Editing a nanobody against the ribonuclease P protein component

The target is the ribonuclease P protein component of a Hydrogenedentes bacterium: MPGPQAFPRHERLTRKRDFETAFKSGRRSVGSAFICYVARRESQGRKFGFAVSRKVGTAVIRNRVKRYLREFFRTHRAQIDDDTHIVVVARPAAANAGYDQCVREMRRLLGEVEVMHG

The starting nanobody is: DVQLVESGGGLVQPGGSLRLSCAYSGSISSNPAMDWYRQAPGKERELVAGIQSRDSRYADSTNYADSVKGRFTISRDSAKNTVYLQMNSLKPEDTAVYYCNAQSYTYDDHYEYWGQGTQVTVSS

Folding the sequences together gives this model.
């Protein structure tokens, strides 16, 4: 049943300061393709941001990686704690990751920092 | 330019200990996130331990692979720009080239740097 769990705009982390807060004070989990930084933000809602630099690859590759991450969060958002900011940094190895690999690693990384349940 | 130099590897018997060092220099933040990886022959490189410097209001955060928890300890001496991996109760399975990894991050960019590696061999 695809489609009804769109990735809403209010759950996108867009402000530079919020990214920097996650990097400076968030809990970090490290995978081969991604690194997650997670900050608890009381009363600020669940928000998700991506850092996919040019070092990951071409624009086509970077857009594919972002699409995989958006799809992951769209389909798993109900399992992720509220009032949590999650920043996902893509590593160069993300360029070669398929969607199923992305899902497995993201579930592990968010589990390691105890913000994903179910 | 960022340079990472690992040292402290060697040959050790099972049950022994080694302490690896990673000195860092160059255009990197004074308190980068630092990780130790290892790669055994014929295997993929895997994360062993990581240490993250946080805002001065918080202690450094550490993480470990399940296979080394309770045996390995990562630590940092910021005054010497050095990160350590204390490896106790070594097993033949710990035999690998150990690599230091550093990450520098901002909103706009995320840079990653690797050392050249130091060999650890656990053999009777």
């Amino acid at each position: 049943m695809p489609g009804p769990q769109a990735f809403p705009r209010h759950e996108r982390l867009t402000r530079k300061r919020d990214f920097e807060t996650a990097f400076k004070s968030g809990r970090r989990s490290v995978g081969s393709a991604f690194i997650c930084y997670v900050a608890r933000r009381e009363s600020q809602g669940r928000k998700f941001g991506f850092a996919v630099s040019r070092k990951v690859g071409t624009a086509v590759i970077r857009n594919r990686v972002k699409r995989y991450l958006r799809e992951f969060f769209r389909t798993h958002r109900a399992q992720i704690d509220d009032d949590t900011h999650i920043v996902v940094v893509a590593r160069p190895a993300a360029a070669n990751a398929g969607y199923d690999q992305c899902v497995r690693e993201m579930r592990r990384l968010l589990g390691e920092v105890e913000v994903m349940h179910g | 330019d960022v340079q990472l130099v690992e040292s402290g590897g060697g040959l050790v018997q099972p049950g022994g200990s080694l302490r690896l060092s990673c000195a860092y220099s160059g255009s990197i933040s004074s308190n980068p996130a630092m990780d130790w990886y290892r790669q055994a022959p014929g295997k993929e490189r895997e994360l062993v331990a990581g240490i993250q410097s946080r805002d001065s209001r918080y202690a450094d955060s550490t993480n470990y692979a399940d296979s080394v928890k309770g045996r390995f300890t990562i630590s940092r001496d910021s005054a010497k720009n050095t990160v350590y991996l204390q490896m106790n109760s070594l097993k033949p399975e710990d035999t690998a080239v150990y690599y230091c990894n550093a990450q520098s991050y901002t909103y706009d960019d995320h840079y990653e740097y690797w050392g050249q590696g130091t060999q650890v061999t656990v053999s009777s």

Both chains are numbered sequentially, without an antibody scheme. The target site includes a helical stretch bearing Lys16, Phe19, Glu20, Phe23, Lys24 and Ser25, strands bearing Arg28, Ile35, Tyr37 and Val89, and the loop residues Gly26 and Arg91. The binder's CDR1 and CDR2 meet target residues 24 to 28, while CDR3 spans the helix and strands.

All structures and effects on binding here are computed, not measured, and each verdict reflects a prediction model's assessment of the interface. Each variant is built on and compared with the best design so far, called the template.

The first variant combines Asp35Trp and Tyr107Gln. Asp35 forms a salt bridge with target Arg28, while Tyr107 lies against target Lys16 and Phe19 and bonds through its backbone to Glu20. The pair is predicted to be strongly deleterious. No reliable pose emerges, and losing either the charge pair or the ring could be responsible.

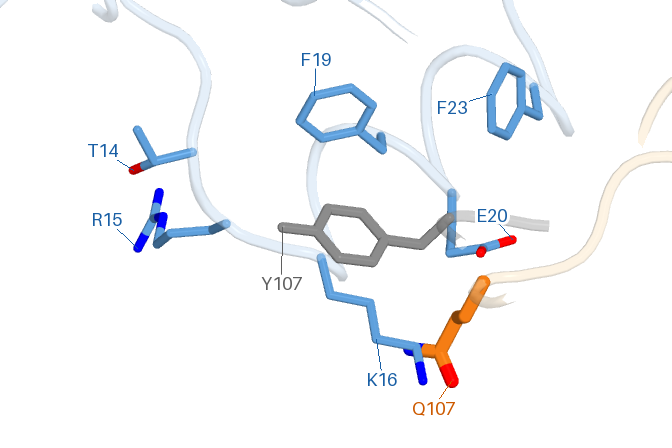
Tyr107Gln is overlaid on the template's pose near target Lys16, Phe19 and Glu20, with the old side chain gray, the new one orange and target residues blue. In every panel, a dashed line is a polar contact in that particular model; a bond that most other predictions lack is treated as absent in the text.

Asp35Ser comes with Arg54Thr, replacing the same acid and an arginine that hydrogen-bonds to the backbone of target Ser25. Computed binding drops sharply, and the binder cannot be placed with confidence. Serine is small, so lost charge seems likelier than crowding, though Thr54 may contribute.

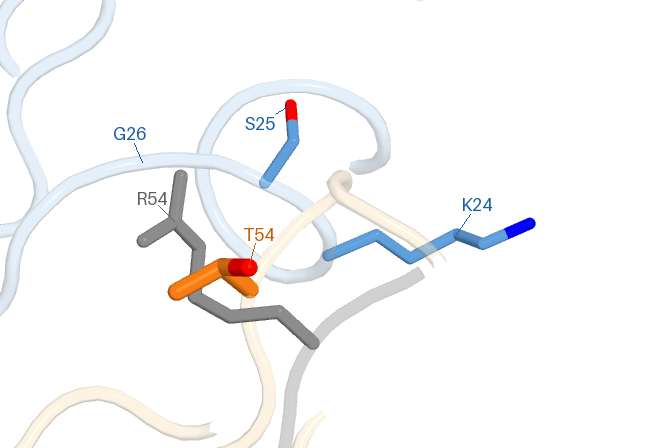
Arg54Thr is overlaid on the template's pose beside target Lys24, Ser25 and Gly26.

Asp35Glu lengthens the acid facing target Arg28, while Tyr58Phe takes the hydroxyl off a ring touching target Ser25. This is expected to hurt badly. The pose is again uncertain despite the retained charge, suggesting that reach matters, although the hydroxyl's role is not isolated.

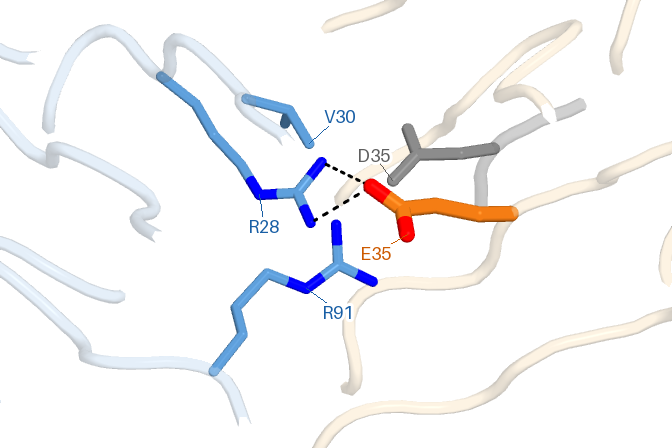
Asp35Glu appears with target Arg28, Val30 and Arg91.

Asn101Arg and Tyr107Phe alter a residue that grazes target Arg91 and the ring against target Lys16 and Phe19. The modelled interface deteriorates severely. There is no dependable pose to inspect, but bringing two arginines together could cause repulsion.

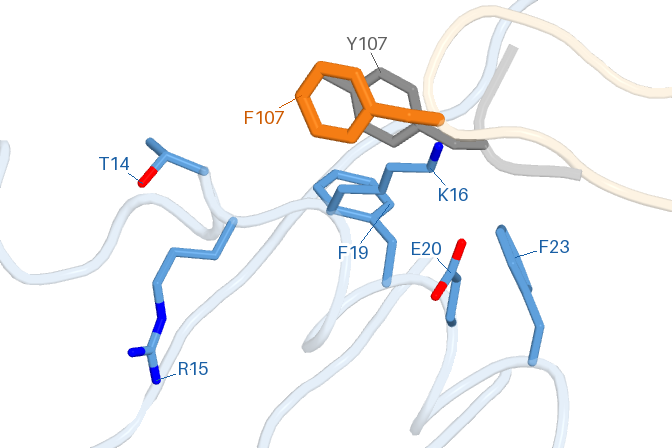
Tyr107Phe appears with target Lys16, Phe19, Glu20 and Phe23.

Arg54Gln changes the partner of target Ser25, and Glu112Trp replaces an acid salt-bridged to target Arg91. Together they are predicted to impair binding greatly. No convincing pose results, plausibly because a bulky, neutral ring cannot replace the charge pair.

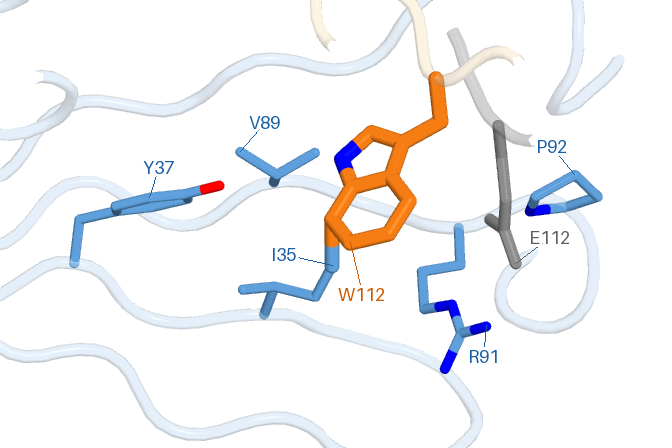
Glu112Trp is shown near target Ile35, Val89 and Arg91.

Asp108Arg reverses the charge of a CDR3 residue that only brushes target Lys16. Computed binding goes up, and this variant becomes the template. Arg108 rests against target Phe19, so its longer side chain probably gains packing that aspartate cannot reach.

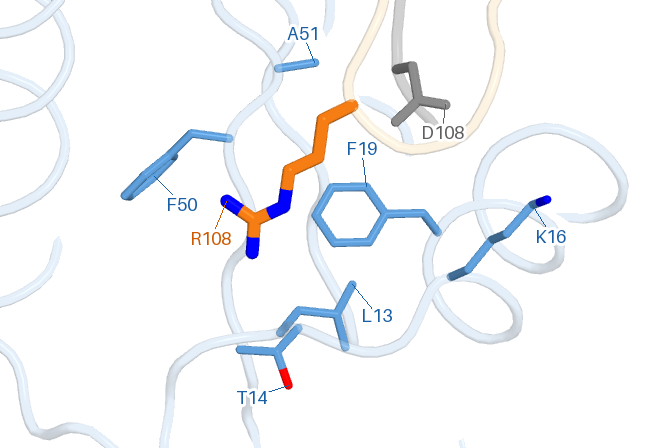
Asp108Arg is shown with target Thr14, Lys16 and Phe19.

Ile51Val trims a residue in marginal contact with target Arg28, and Glu112Gln neutralizes the partner of target Arg91. The pair is predicted to be highly deleterious. Val51 remains marginal, Gln112 keeps only a hydrogen bond to Arg91, and binder Tyr105 loses its hydrogen bond to target Tyr37. The missing charge is the likeliest cause.

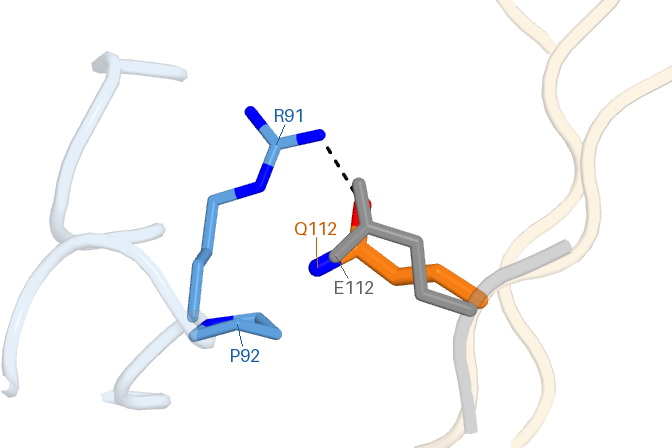
Glu112Gln is shown beside target Arg91 and Pro92.

Arg54Gln is next paired with Tyr105Met. Arg54 contacts target Ser25, and Tyr105 lies against target Phe23 and Tyr37. The change is predicted to be neutral, so the template stays. Gln54 makes little contact, Met105 covers both target rings and Val89, and binder Gln52 gains a bond to the Phe23 backbone. These gains may offset the lost hydrogen bonds.

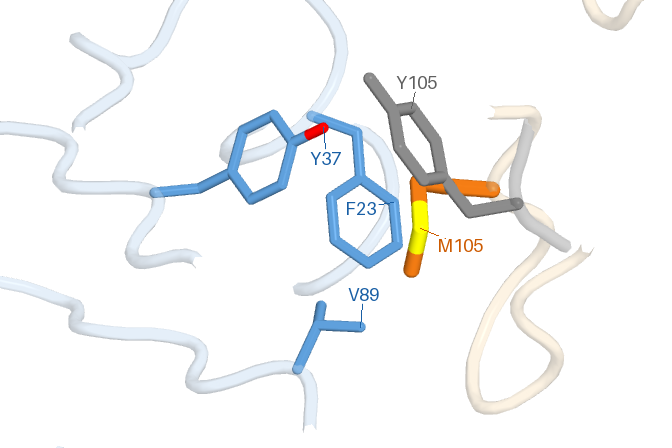
Tyr105Met appears with target Phe23, Tyr37 and Val89.

Pro32Val changes a CDR1 residue with no consistent target contact, and Gln103His changes one hydrogen-bonded to target Arg28. The modelled interface improves, and both edits are kept. His103 lies against target Ile35, while Val32 still lacks a steady partner. Binder Asn31 now engages target Glu20 and Lys24, and binder Gln52 bonds to the target Phe23 backbone. Removing proline may let CDR1 settle differently, but neither edit can be credited alone.

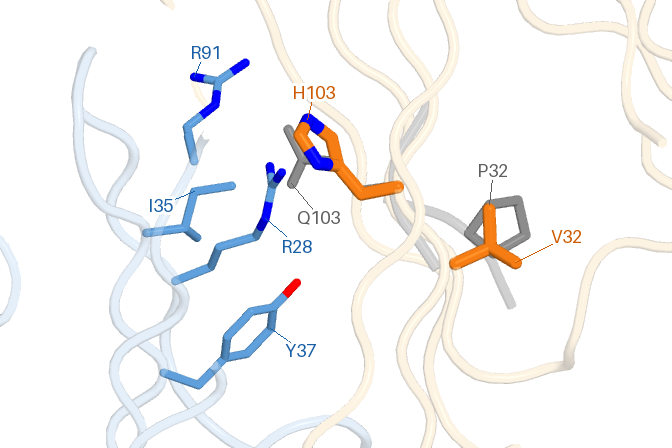
Gln103His and Pro32Val appear with target Arg28, Ile35, Tyr37 and Arg91.

His110Tyr enlarges a CDR3 ring that touches target Val89. Computed binding is essentially unchanged, and the edit is not kept. Tyr110 adds contact with target Ser53, perhaps balanced by binder Asn31 and Arg54 losing contacts with target Glu20 and Lys24, respectively.

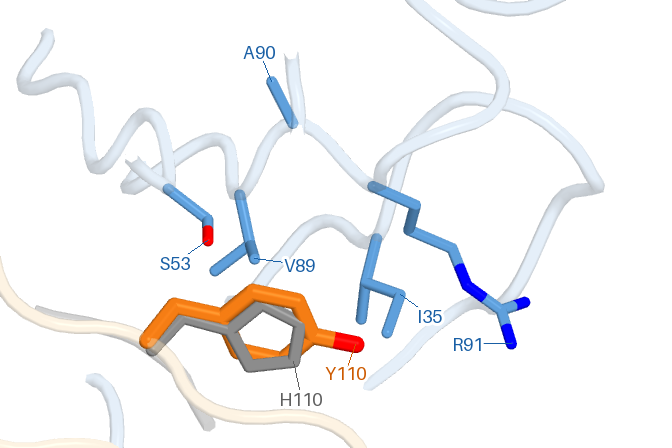
His110Tyr is shown with target Ile35, Ser53 and Val89.

The same His110Tyr edit now accompanies Arg54Gly, which removes a side chain lying along target Lys24 and Ser25. The combination is predicted to be beneficial and becomes the template. In a shifted pose, Tyr110 meets target Phe23, Ala51 and Val89 and hydrogen-bonds to target Tyr37, while binder Val32 reaches target Phe23 and Tyr37. Since His110Tyr alone is predicted to be neutral, shrinking residue 54 probably permits this new seating.

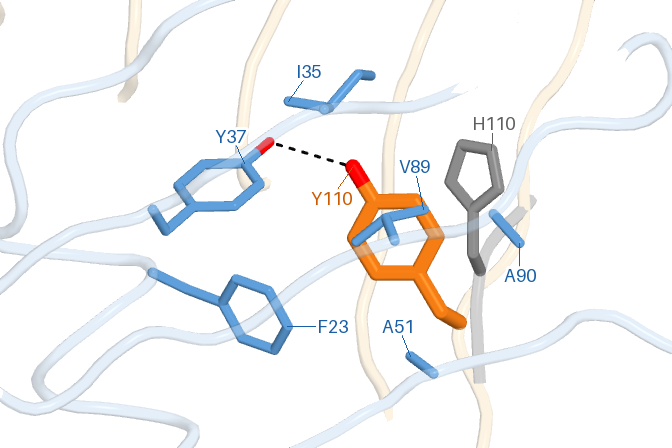
His110Tyr is shown with target Phe23, Tyr37, Ala51 and Val89.

His103Phe replaces a ring now only skimming target Arg28, Ile35 and Arg91, and Tyr110Gln replaces the ring against target Phe23 and Val89. Computed binding falls steeply. The pose moves, with Phe103 on target Ile35 and Val89 and Gln110 bonded to target Ser53 and the Ala90 backbone. Binder Val32 loses its packing. The new polar bonds apparently cannot replace tyrosine's coverage of the hydrophobic patch, though Phe103 may share the blame.

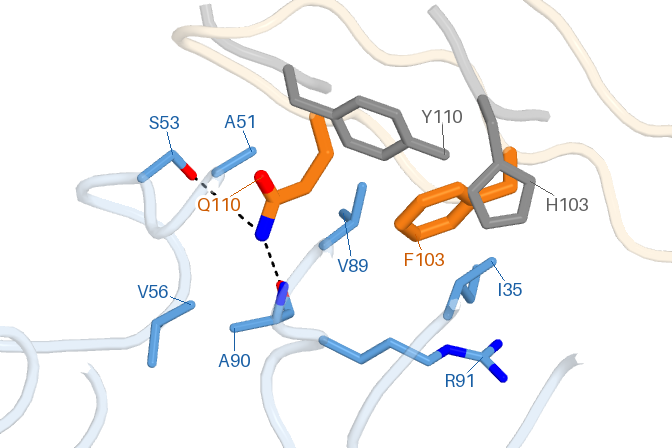
Tyr110Gln and His103Phe appear with target Ile35, Ser53, Val89 and Ala90.

Tyr105Ala removes a ring that now touches target Phe19 and Phe23. This single edit is expected to hurt greatly. Alanine contacts target Phe23 and Val89, but the binder shifts and its Val32 disengages, suggesting that bulk at 105 supports the whole arrangement.

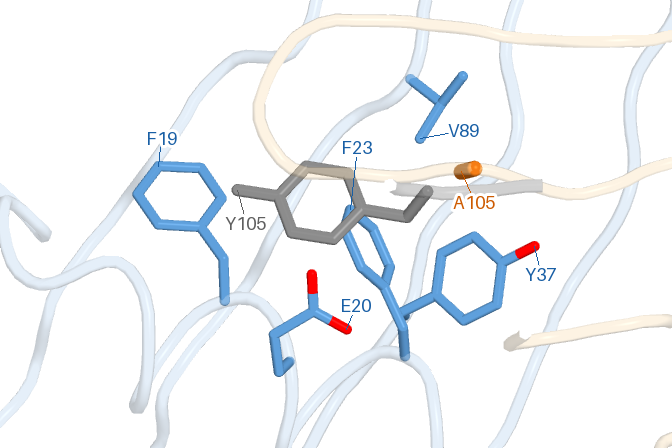
Tyr105Ala appears with target Phe19, Phe23 and Val89.

Asp35Pro and Asn101Gly replace an acid salt-bridged to target Arg28 and an amide hydrogen-bonded to target Arg91. The modelled interface deteriorates drastically, leaving no trustworthy pose. Besides losing those bonds, proline and glycine may disturb the binder's backbone.

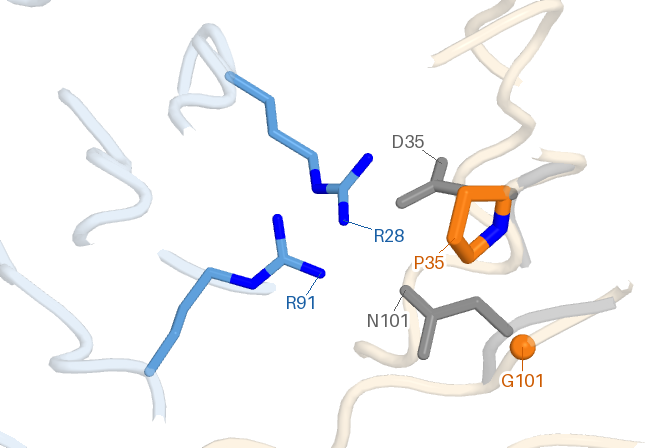
Asp35Pro and Asn101Gly are overlaid on the template's pose near target Arg28 and Arg91.

Asp55Tyr changes a CDR2 residue that grazes target Lys24. It is predicted to impair binding. Tyr55 does lie against Lys24, but binder Asn31 loses its backbone bond to that lysine, and binder Val32 leaves target Phe23 and Tyr37. Those losses seem to outweigh the gains.

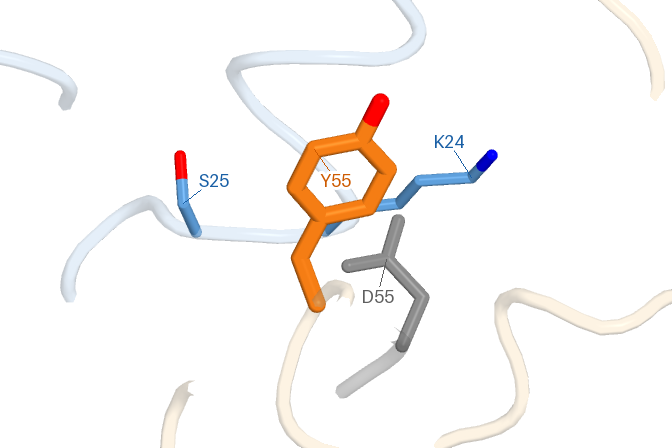
Asp55Tyr is shown beside target Lys24 and Ser25.

Gln52Tyr replaces a residue that touches target Arg28 and bonds to the backbone of target Phe23 and Gly26, while Glu112Asp shortens the acid paired with target Arg91. Computed binding goes far down. Asp112 keeps the salt bridge and Tyr52 bonds to the Arg28 backbone, but the pose shifts and binder Val32 again loses its packing. Either the larger ring or the shorter acid could be displacing the binder.

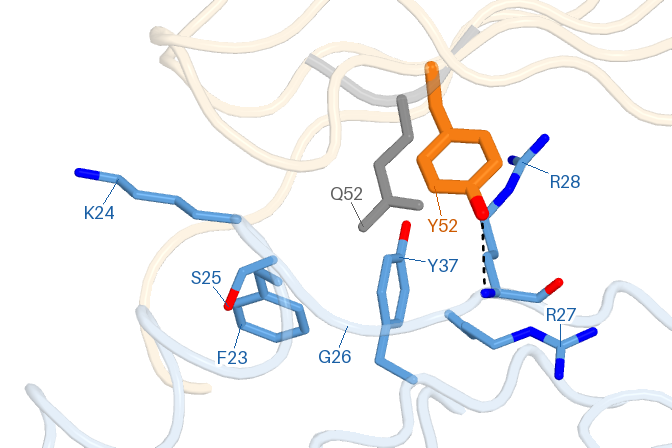
Gln52Tyr appears with target Phe23, Gly26, Arg28 and Tyr37.

Asp55Tyr, again beside target Lys24, is then combined with Tyr107Gly, which removes a ring resting on target Lys16. The pair is predicted to improve binding and is kept. As the pose shifts, Tyr55 covers target Lys24 and Ser25, the Gly107 backbone bonds to target Glu20, and binder Arg108 reaches target Lys16 and the Thr14 backbone. Binder Val32 keeps its packing. Because Asp55Tyr alone is predicted to hurt, glycine probably gives CDR3 room for an arrangement that accommodates it.

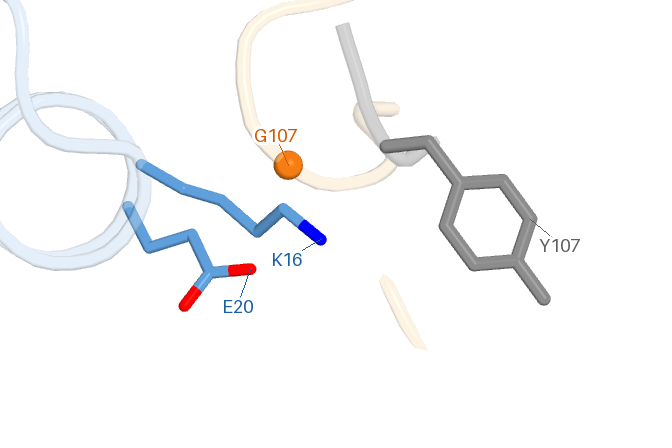
Tyr107Gly is shown beside target Lys16 and Glu20.

This variant is the best overall, with a confidently modelled interface predicted to be far better than the starting one. It carries Pro32Val, Arg54Gly, Asp55Tyr, Gln103His, Tyr107Gly, Asp108Arg and His110Tyr, and its sequence is: DVQLVESGGGLVQPGGSLRLSCAYSGSISSNVAMDWYRQAPGKERELVAGIQSGYSRYADSTNYADSVKGRFTISRDSAKNTVYLQMNSLKPEDTAVYYCNAHSYTGRDYYEYWGQGTQVTVSS

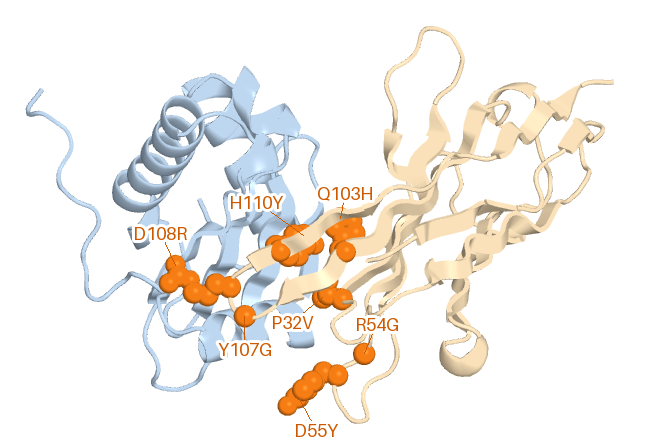
The final complex shows the target in pale blue and the binder in pale orange, with side chains that differ from the start as orange spheres.

The predictions favor a binder that meets this target's two arginines with acids, Asp35 opposite target Arg28 and Glu112 opposite target Arg91, supported by hydrogen bonds from binder His103, Tyr37 and Asn101. Every variant altering either acid fares much worse, even with the charge retained, although each also carries a second edit. The target patch of Phe23, Tyr37 and Val89 favors nonpolar cover from Val32, Tyr110 and a large side chain at 105, so alanine at 105 and probably glutamine at 110 are best avoided. Along the target helix, the models prefer arginine to aspartate at 108. They also favor glycine at 54 together with Tyr110, and glycine at 107 together with Tyr55, whereas neither tyrosine is predicted to help when added alone.